Designing a minibinder against an XRE family transcriptional regulator

The target is an XRE family transcriptional regulator from an Elusimicrobiota bacterium.

Target sequence: MDTLAGQVGKNIRRYRMARRLSQEQLSERVDIHYTFLGHIERGNRLPSLNTLCRLAQALRVPISAFLKGISQTVPHLDP

Starting binder sequence: MSKSEELIEAAKAFFKRLKEVAPDDPLIDSLADFVIEVFKNHPKESGELLLQLVKEYKKEIKKNPKLKKDVRKLLKLAKGLSEEEKKEIKEVLK

Predicted structure:
């Protein structure tokens, strides 16, 4: 059973890696501590809607992309 | 209609009205897609997401009695809200 936090976290990690960003680099861009980003990606924490919007903007995806299936390896990236 | 279907329909009505009152907000369509998908697949998380949505659009909700009505319906249907969180939402609805 995938939790919402687990599904969102896995997709955030996949998009971050597709952008070739470290956790430190992404967390700096969205103004959160990198350990918090680590918790988000592991599914330990669901971020606030504001944080989700900032992550989506930094990764250049719509926020709903964080709900896509976990096996996607090449996400659609908007310029 | 099941409670899950009622929740989804109430969310659609809320976002339709929100777009009418804030037509220049570019995030409403993306947020609607996200919120509705969460309500479909993760209904136990619906209360937490409702609280976040109310915080984001507090000003629009406070100014519009029809949006307040939409939020009251969502509050009845959402799951997982603490009593403190319910009070927080109710304060916006005053």
């Amino acid at each position: 059973m995938d939790t919402l936090a687990g599904q969102v976290g896995k997709n955030i990690r996949r998009y971050r890696m597709a952008r070739r960003l470290s956790q430190e680099q992404l967390s700096e861009r969205v103004d959160i501590h990198y350990t918090f980003l680590g918790h988000i990606e592991r599914g330990n924490r669901l971020p606030s809607l504001n944080t989700l919007c900032r992550l989506a903007q930094a990764l250049r995806v719509p926020i709903s992309a964080f709900l896509k299936g976990i096996s996607q390896t090449v996400p659609h990236l908007d310029p | 209609m099941s409670k899950s279907e009622e929740l989804i329909e109430a969310a659609k009505a809320f976002f339709k009205r929100l777009k009418e009152v804030a037509p220049d907000d570019p995030l409403i369509d993306s947020l609607a897609d996200f919120v509705i998908e969460v309500f479909k697949n993760h209904p136990k998380e619906s209360g937490e997401l409702l609280l976040q949505l109310v915080k984001e659009y507090k000003k629009e909700i406070k100014k519009n009695p029809k949006l307040k009505k939409d939020v009251r319906k969502l509050l009845k249907l959402a799951k997982g809200l603490s009593e403190e969180e319910k009070k927080e939402i109710k304060e916006v609805l005053k």

All structures and binding effects described here are computed predictions, not experimental measurements.

Trial 1. The substitution L27I alters a leucine in the binder's second helix that rests against target C53. Were the binder to take it on, predicted binding would stay about the same. Isoleucine keeps the contact with C53, which suggests that either aliphatic shape serves here. The starting design is retained.

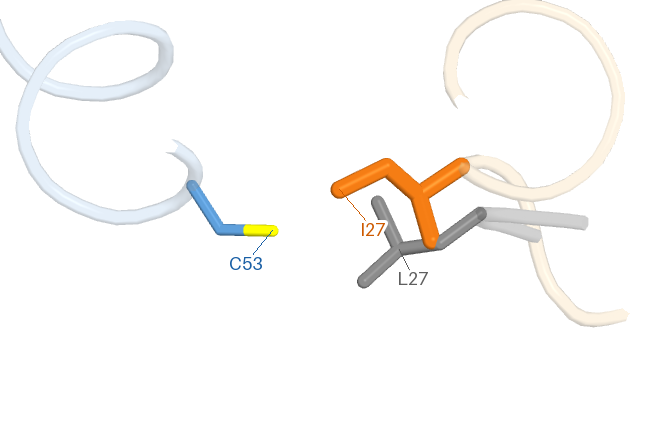
Binder L27I beside target C53, with the old side chain in gray, the new one in orange and the target in blue. Dashes in these pictures mark polar contacts in a single prediction; some don't hold up in repeat predictions, and the text doesn't count them.

Trial 2. F34E and D70F are made together. Binder F34, in helix 2, lies against target L52, I63, S64 and L67, while D70, in helix 4, has no lasting contact with the target. Predicted affinity is far lower than for the starting design, and the pair is discarded. The variant cannot be placed reliably on the target. A charge facing a largely hydrophobic patch is a likely cause, although D70F may contribute.

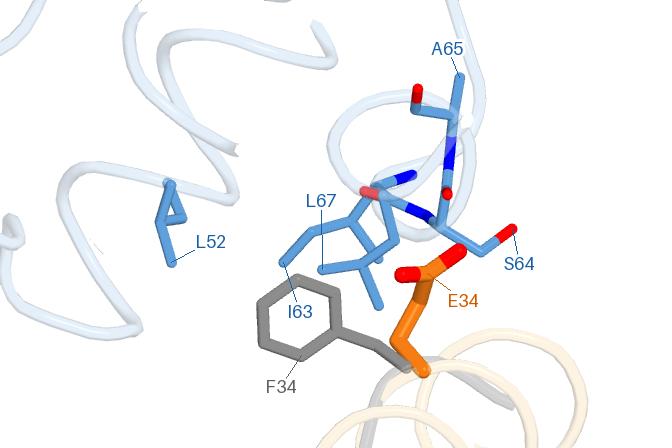
Binder F34E, laid onto the earlier design's pose, with target L52, I63, S64, A65 and L67.

Trial 3. Here L27Y and F34L are examined, at the binder positions that meet target C53 and the patch around target I63, respectively. Modelled binding is greatly diminished, and neither is kept. Again, no dependable bound arrangement emerges. Leucine may fill the patch less fully than an aromatic ring, or tyrosine may crowd C53.

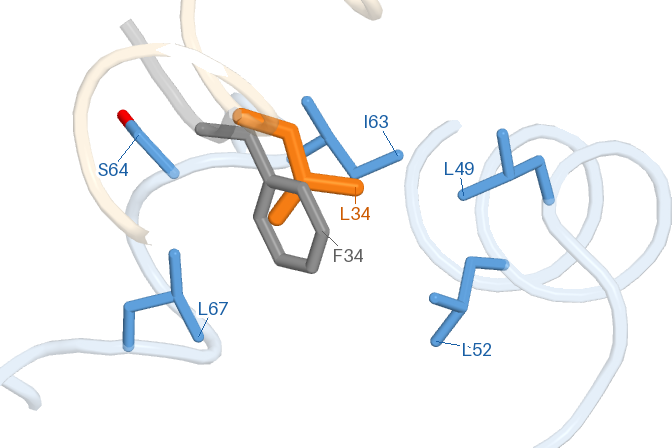
Binder F34L with target L49, L52, I63, S64 and L67.

Trial 4. Q52N shortens a side chain in binder helix 3 that touches target S48 and L49. Compared with the starting design, this binder shows a gain in predicted affinity and becomes the best design so far. N52 touches only target L49, but binder F34 and binder L49 now meet that leucine too. The benefit may therefore come indirectly, through closer hydrophobic packing nearby.

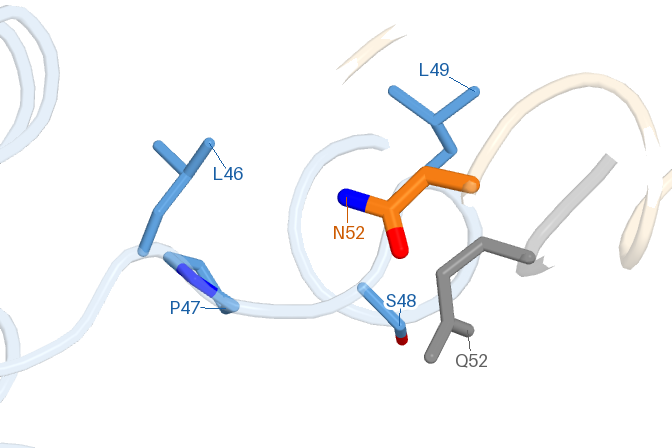
Binder Q52N with target L46, P47, S48 and L49.

Trial 5. N52R and E56Q both fall in binder helix 3, where N52 contacts target L49 and E56 only grazes target L49 and N50. The variant is expected to gain a great deal of affinity, and both substitutions are carried forward. R52 lies against target L46 and hydrogen-bonds to the backbone of L46 and P47. Q56 meets target L49 and bonds to the backbone of N50. Binder E45 also reaches target T3, while the two contacts gained in trial 4 disappear. Loops often leave backbone carbonyls free to accept hydrogen bonds, so arginine probably suits this stretch, though this trial cannot divide the credit.

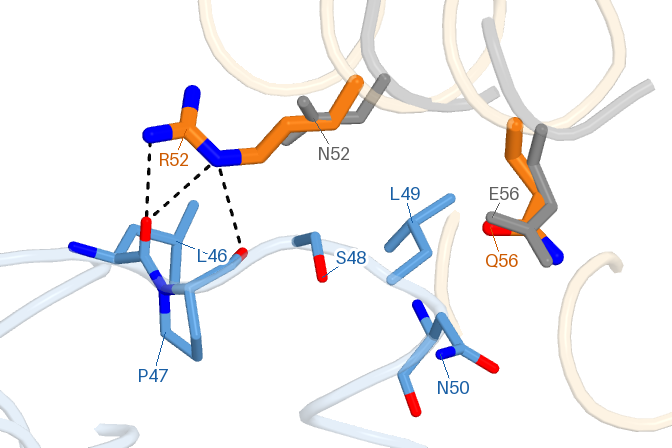
Binder N52R and E56Q with target L46, P47, S48, L49 and N50.

Trial 6. L31I and E37R alter binder helix 2, where L31 touches target L49 and C53, and E37 touches target L67. Adopting them would improve predicted binding, so the variant becomes the best design so far. I31 keeps only C53, and R37 stays against L67. Elsewhere, binder D33 gains a hydrogen bond to target S64, and F34 regains target L49. The pair may let the helix settle more favorably, but neither substitution is tested alone.

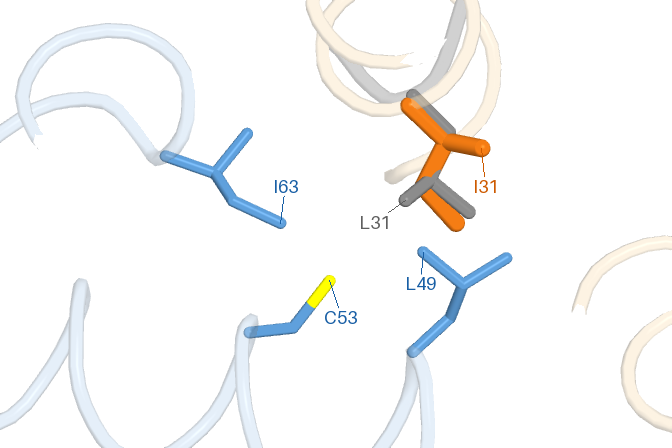
Binder L31I with target L49, C53 and I63.

Trial 7. E48Q removes the charge from a residue in binder helix 3 that leans on target L46. Computed affinity is similar to that of the best design so far, which stays in place. Q48 makes no consistent contact with the target, so the glutamate's contact probably contributes little.

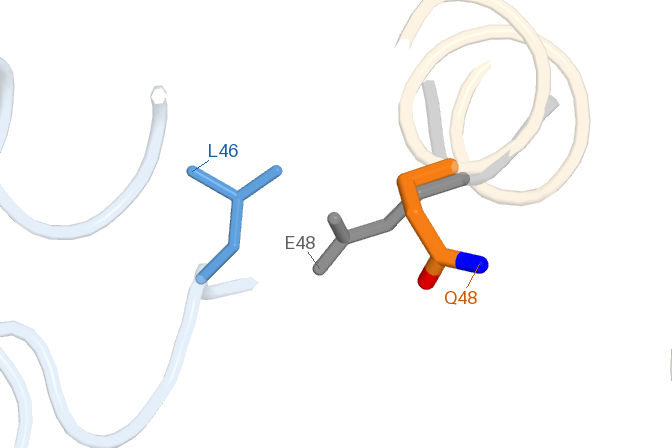
Binder E48Q beside target L46.

Trial 8. This trial examines D33Q and R37Y in helix 2. Binder D33 hydrogen-bonds to target S64, and R37 lies along target L67. Predicted binding is sharply diminished, and both are set aside. Yet Q33 still bonds to S64, and Y37 keeps the L67 contact while adding a hydrogen bond to its backbone. These contacts do not explain the loss, and an extra hydrogen bond is evidently no guarantee of improvement.

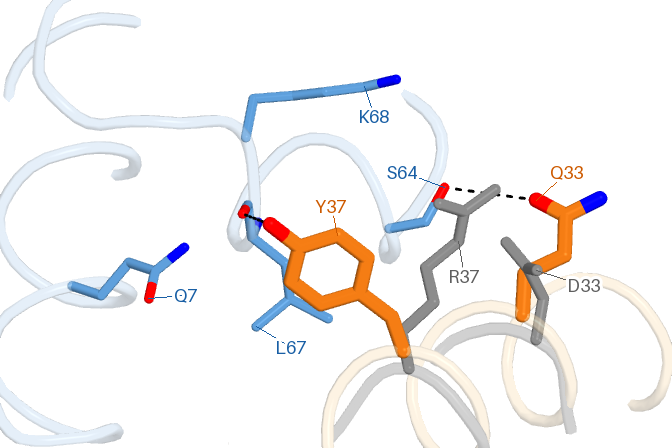
Binder R37Y and D33Q with target Q7, S64, L67 and K68.

Trial 9. E45D is paired with L53F. Binder E45, in a loop, touches target T3 and L4 and hydrogen-bonds to the L4 backbone, while binder L53, in helix 3, sits against target L49. Relative to the best design so far, the variant shows a loss of predicted affinity and is dropped. D45 keeps its interactions with L4 but loses T3. F53 only skims target L49, and binder Q56 loses its contact with that leucine. Shorter reach in the loop, an ill-fitting ring in the helix, or both could be responsible.

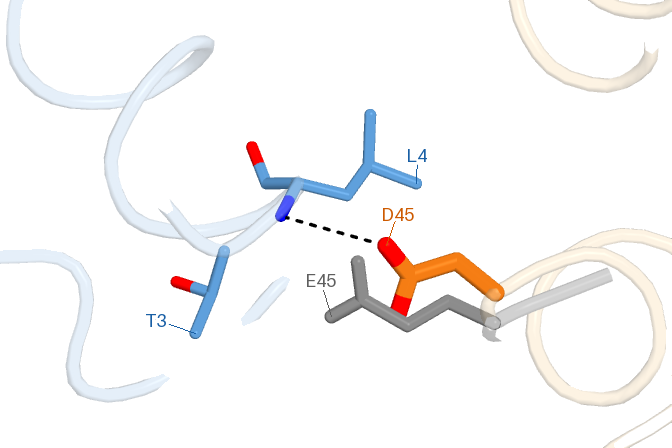
Binder E45D with target T3 and L4.

Trial 10. R37E reverses the charge of the binder residue beside target L67, and L49A trims a leucine in binder helix 3 that just brushes the target's own L49. The variant is predicted to lose affinity and is not kept. E37 still touches L67, while A49 has no stable target contact. Binder D33 loses its bond to target S64, and binder E48 loses target L46. The D33 bond appeared with R37 and leaves with it, hinting that arginine supports it, though a second substitution is present each time.

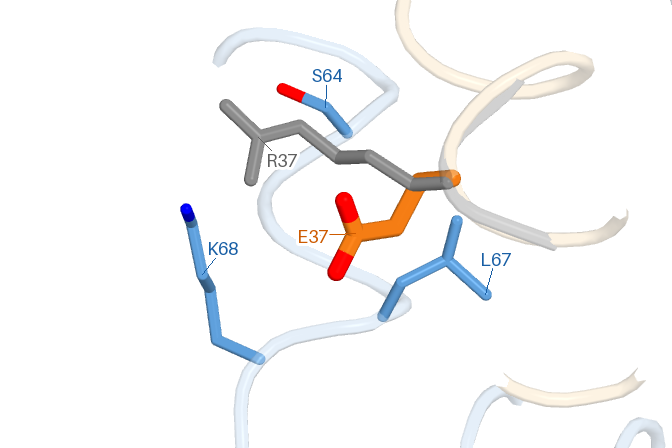
Binder R37E with target S64, L67 and K68.

Trial 11. R52I replaces the binder arginine that hydrogen-bonds to the backbone of target L46 and P47 and lies across L46, S48 and L49. Were it adopted, the modelled result would be a large loss of binding, so arginine stays. I52 still lies across the same residues, but its side chain cannot donate hydrogen bonds. A new bond from binder Q56 to target N50 does not compensate. Because this substitution is made alone, it is good evidence that the arginine's polar end matters.

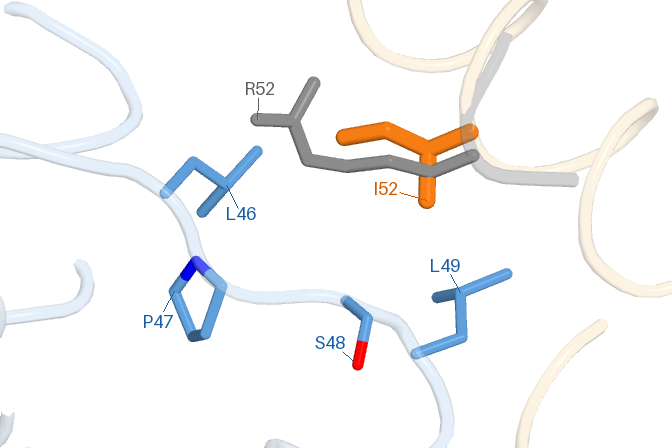
Binder R52I with target L46, P47, S48 and L49.

Trial 12. R52E and Q56E put acids in binder helix 3, where R52 bonds to the backbone of target L46 and P47, and Q56 touches target L49 and bonds to the N50 backbone. Predicted affinity is far lower than for the best design so far, and the pair is rejected. E52 merely touches target L49, and E56 target N50. A likely reason is that carboxylates cannot donate hydrogen bonds to backbone carbonyls.

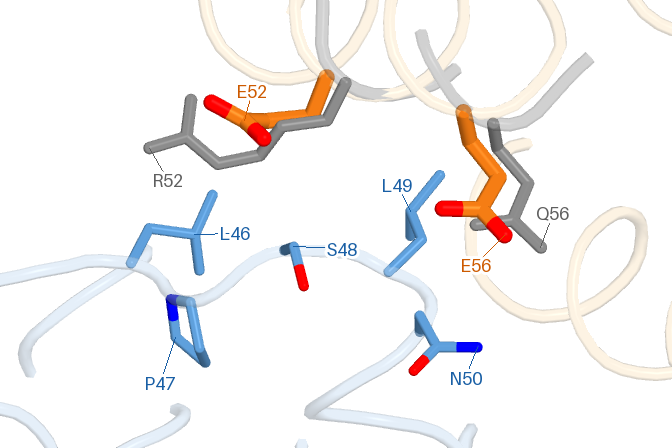
Binder R52E and Q56E with target L46, P47, S48, L49 and N50.

Trial 13. Here H42F and R52A are examined. Binder H42, in a loop, touches target L4 and hydrogen-bonds to Q7, while R52 bonds to the target loop at L46 and P47. Computed binding is much weaker, and neither is retained. F42 contacts target T3, L4 and Q7 without the hydrogen bond, A52 reaches only target L49, and binder R37 picks up target S64. Given trial 11, removing the arginine could account for the loss, leaving the effect of H42F uncertain.

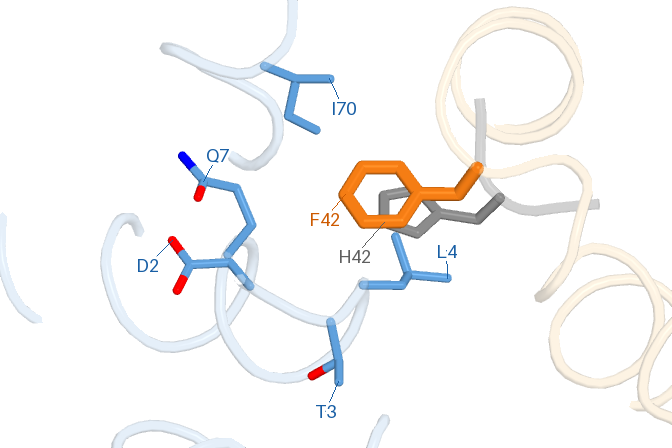
Binder H42F with target D2, T3, L4, Q7 and I70.

Trial 14. L49V shrinks the leucine in binder helix 3 that lightly touches target L49. In comparison to the best design so far, this binder shows essentially no change in predicted affinity, and leucine is kept. V49 makes only glancing contact with target L4 and L46, which suggests that the position contributes little directly.

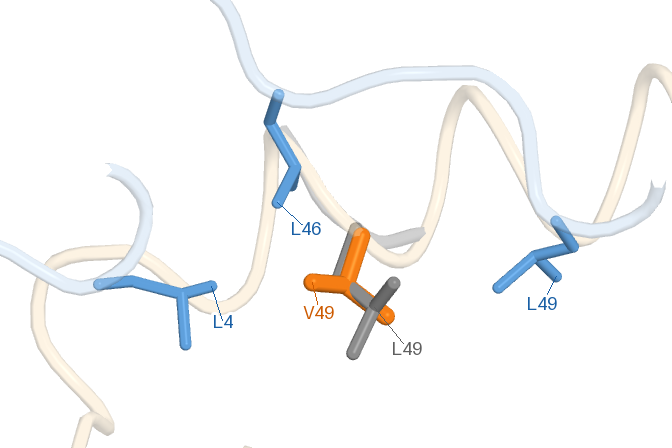
Binder L49V with target L4, L46 and L49.

Trial 15. V38F enlarges a valine in binder helix 2 that nestles against target L4 and L67. The variant is expected to lose much affinity and is discarded. The binder adopts a different pose, with F38 against target L49, I63 and L67 and no longer on L4. The ring is probably too large for the space that valine occupies.

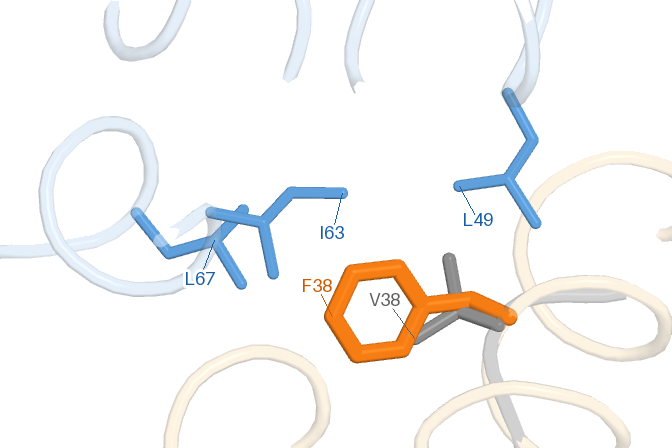
Binder V38F with target L49, I63 and L67, the old binder laid onto the new pose.

Trial 16. E48R reverses the charge of the binder glutamate next to target L46. Making this change would leave predicted binding about where it is, and the best design so far stands. Like glutamine in trial 7, arginine finds no persistent partner on the target, so charge here appears to matter little.

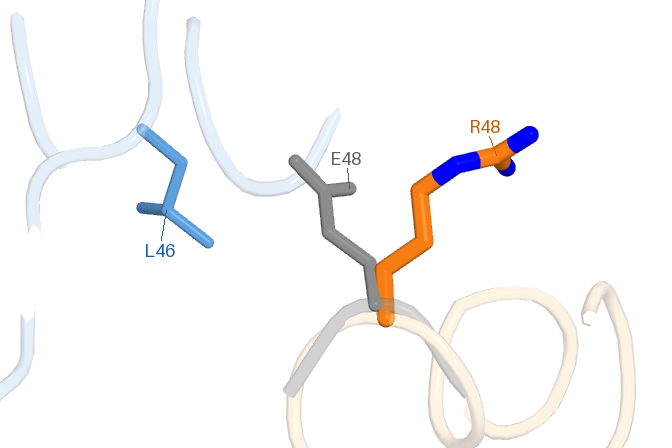
Binder E48R beside target L46.

Trial 17. H42N and E45F alter the binder loop. H42 touches target L4 and bonds to Q7, while E45 touches target T3 and L4 and bonds to the L4 backbone. Modelled affinity is lower than for the best design so far, and the pair is not kept. N42 instead meets target I70 and bonds to the backbone of S71, and F45 touches T3 and L4 without a hydrogen bond. Binder V38 loses target L4, while I31 gains target L49. A looser hold on the target's N-terminal region may explain the decline, with either substitution potentially responsible.

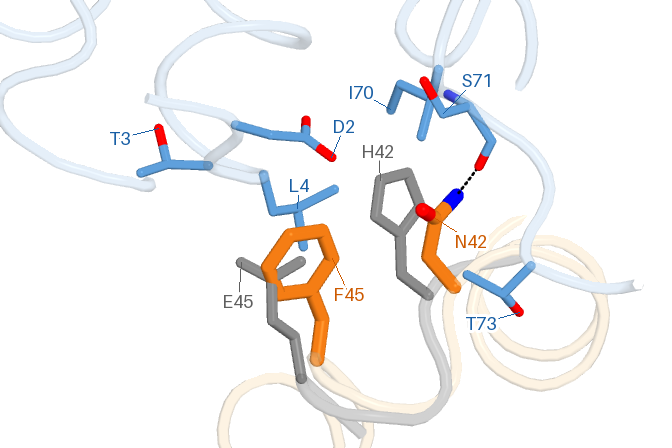
Binder E45F and H42N with target D2, T3, L4, I70, S71 and T73, the old binder laid onto the new pose.

The best design overall comes from trial 6. It carries L31I, E37R, Q52R and E56Q relative to the start, is predicted to bind far better, and has a confidently modelled interface.

Final binder sequence: MSKSEELIEAAKAFFKRLKEVAPDDPLIDSIADFVIRVFKNHPKESGELLLRLVKQYKKEIKKNPKLKKDVRKLLKLAKGLSEEEKKEIKEVLK

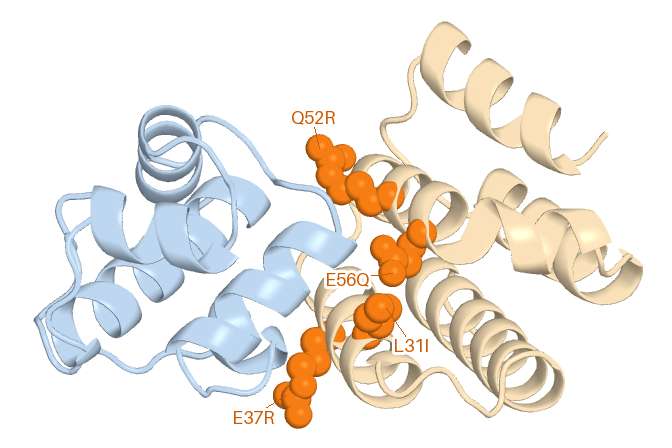
The final complex, with the target in pale blue, the binder in pale orange and the side chains that differ from the start as orange spheres.

Against this target, the predictions favor a close hydrophobic fit bordered by hydrogen bonds. In binder helix 2, that means an aromatic F34 against target V8, L49, L52, I63 and L67, a compact V38 against target L4 and L67, and aliphatic residues at 27 and 31 beside target C53. In helix 3, the clearest preference is for R52, a long hydrogen-bond donor that reaches the backbone of target L46 and P47.

The predictions also favor keeping binder Q56 bonded to target N50, L53 on target L49, D33 and R37 beside target S64 and L67, and H42 and E45 bonded to target Q7 and L4. The evidence for these positions, as for 31 and 34, comes only from paired substitutions. Binder position 48 accepts glutamine or arginine, and 49 accepts valine. The main changes to avoid are a bulky ring at 38, loss of the arginine at 52 and, less certainly, a smaller or charged side chain at 34.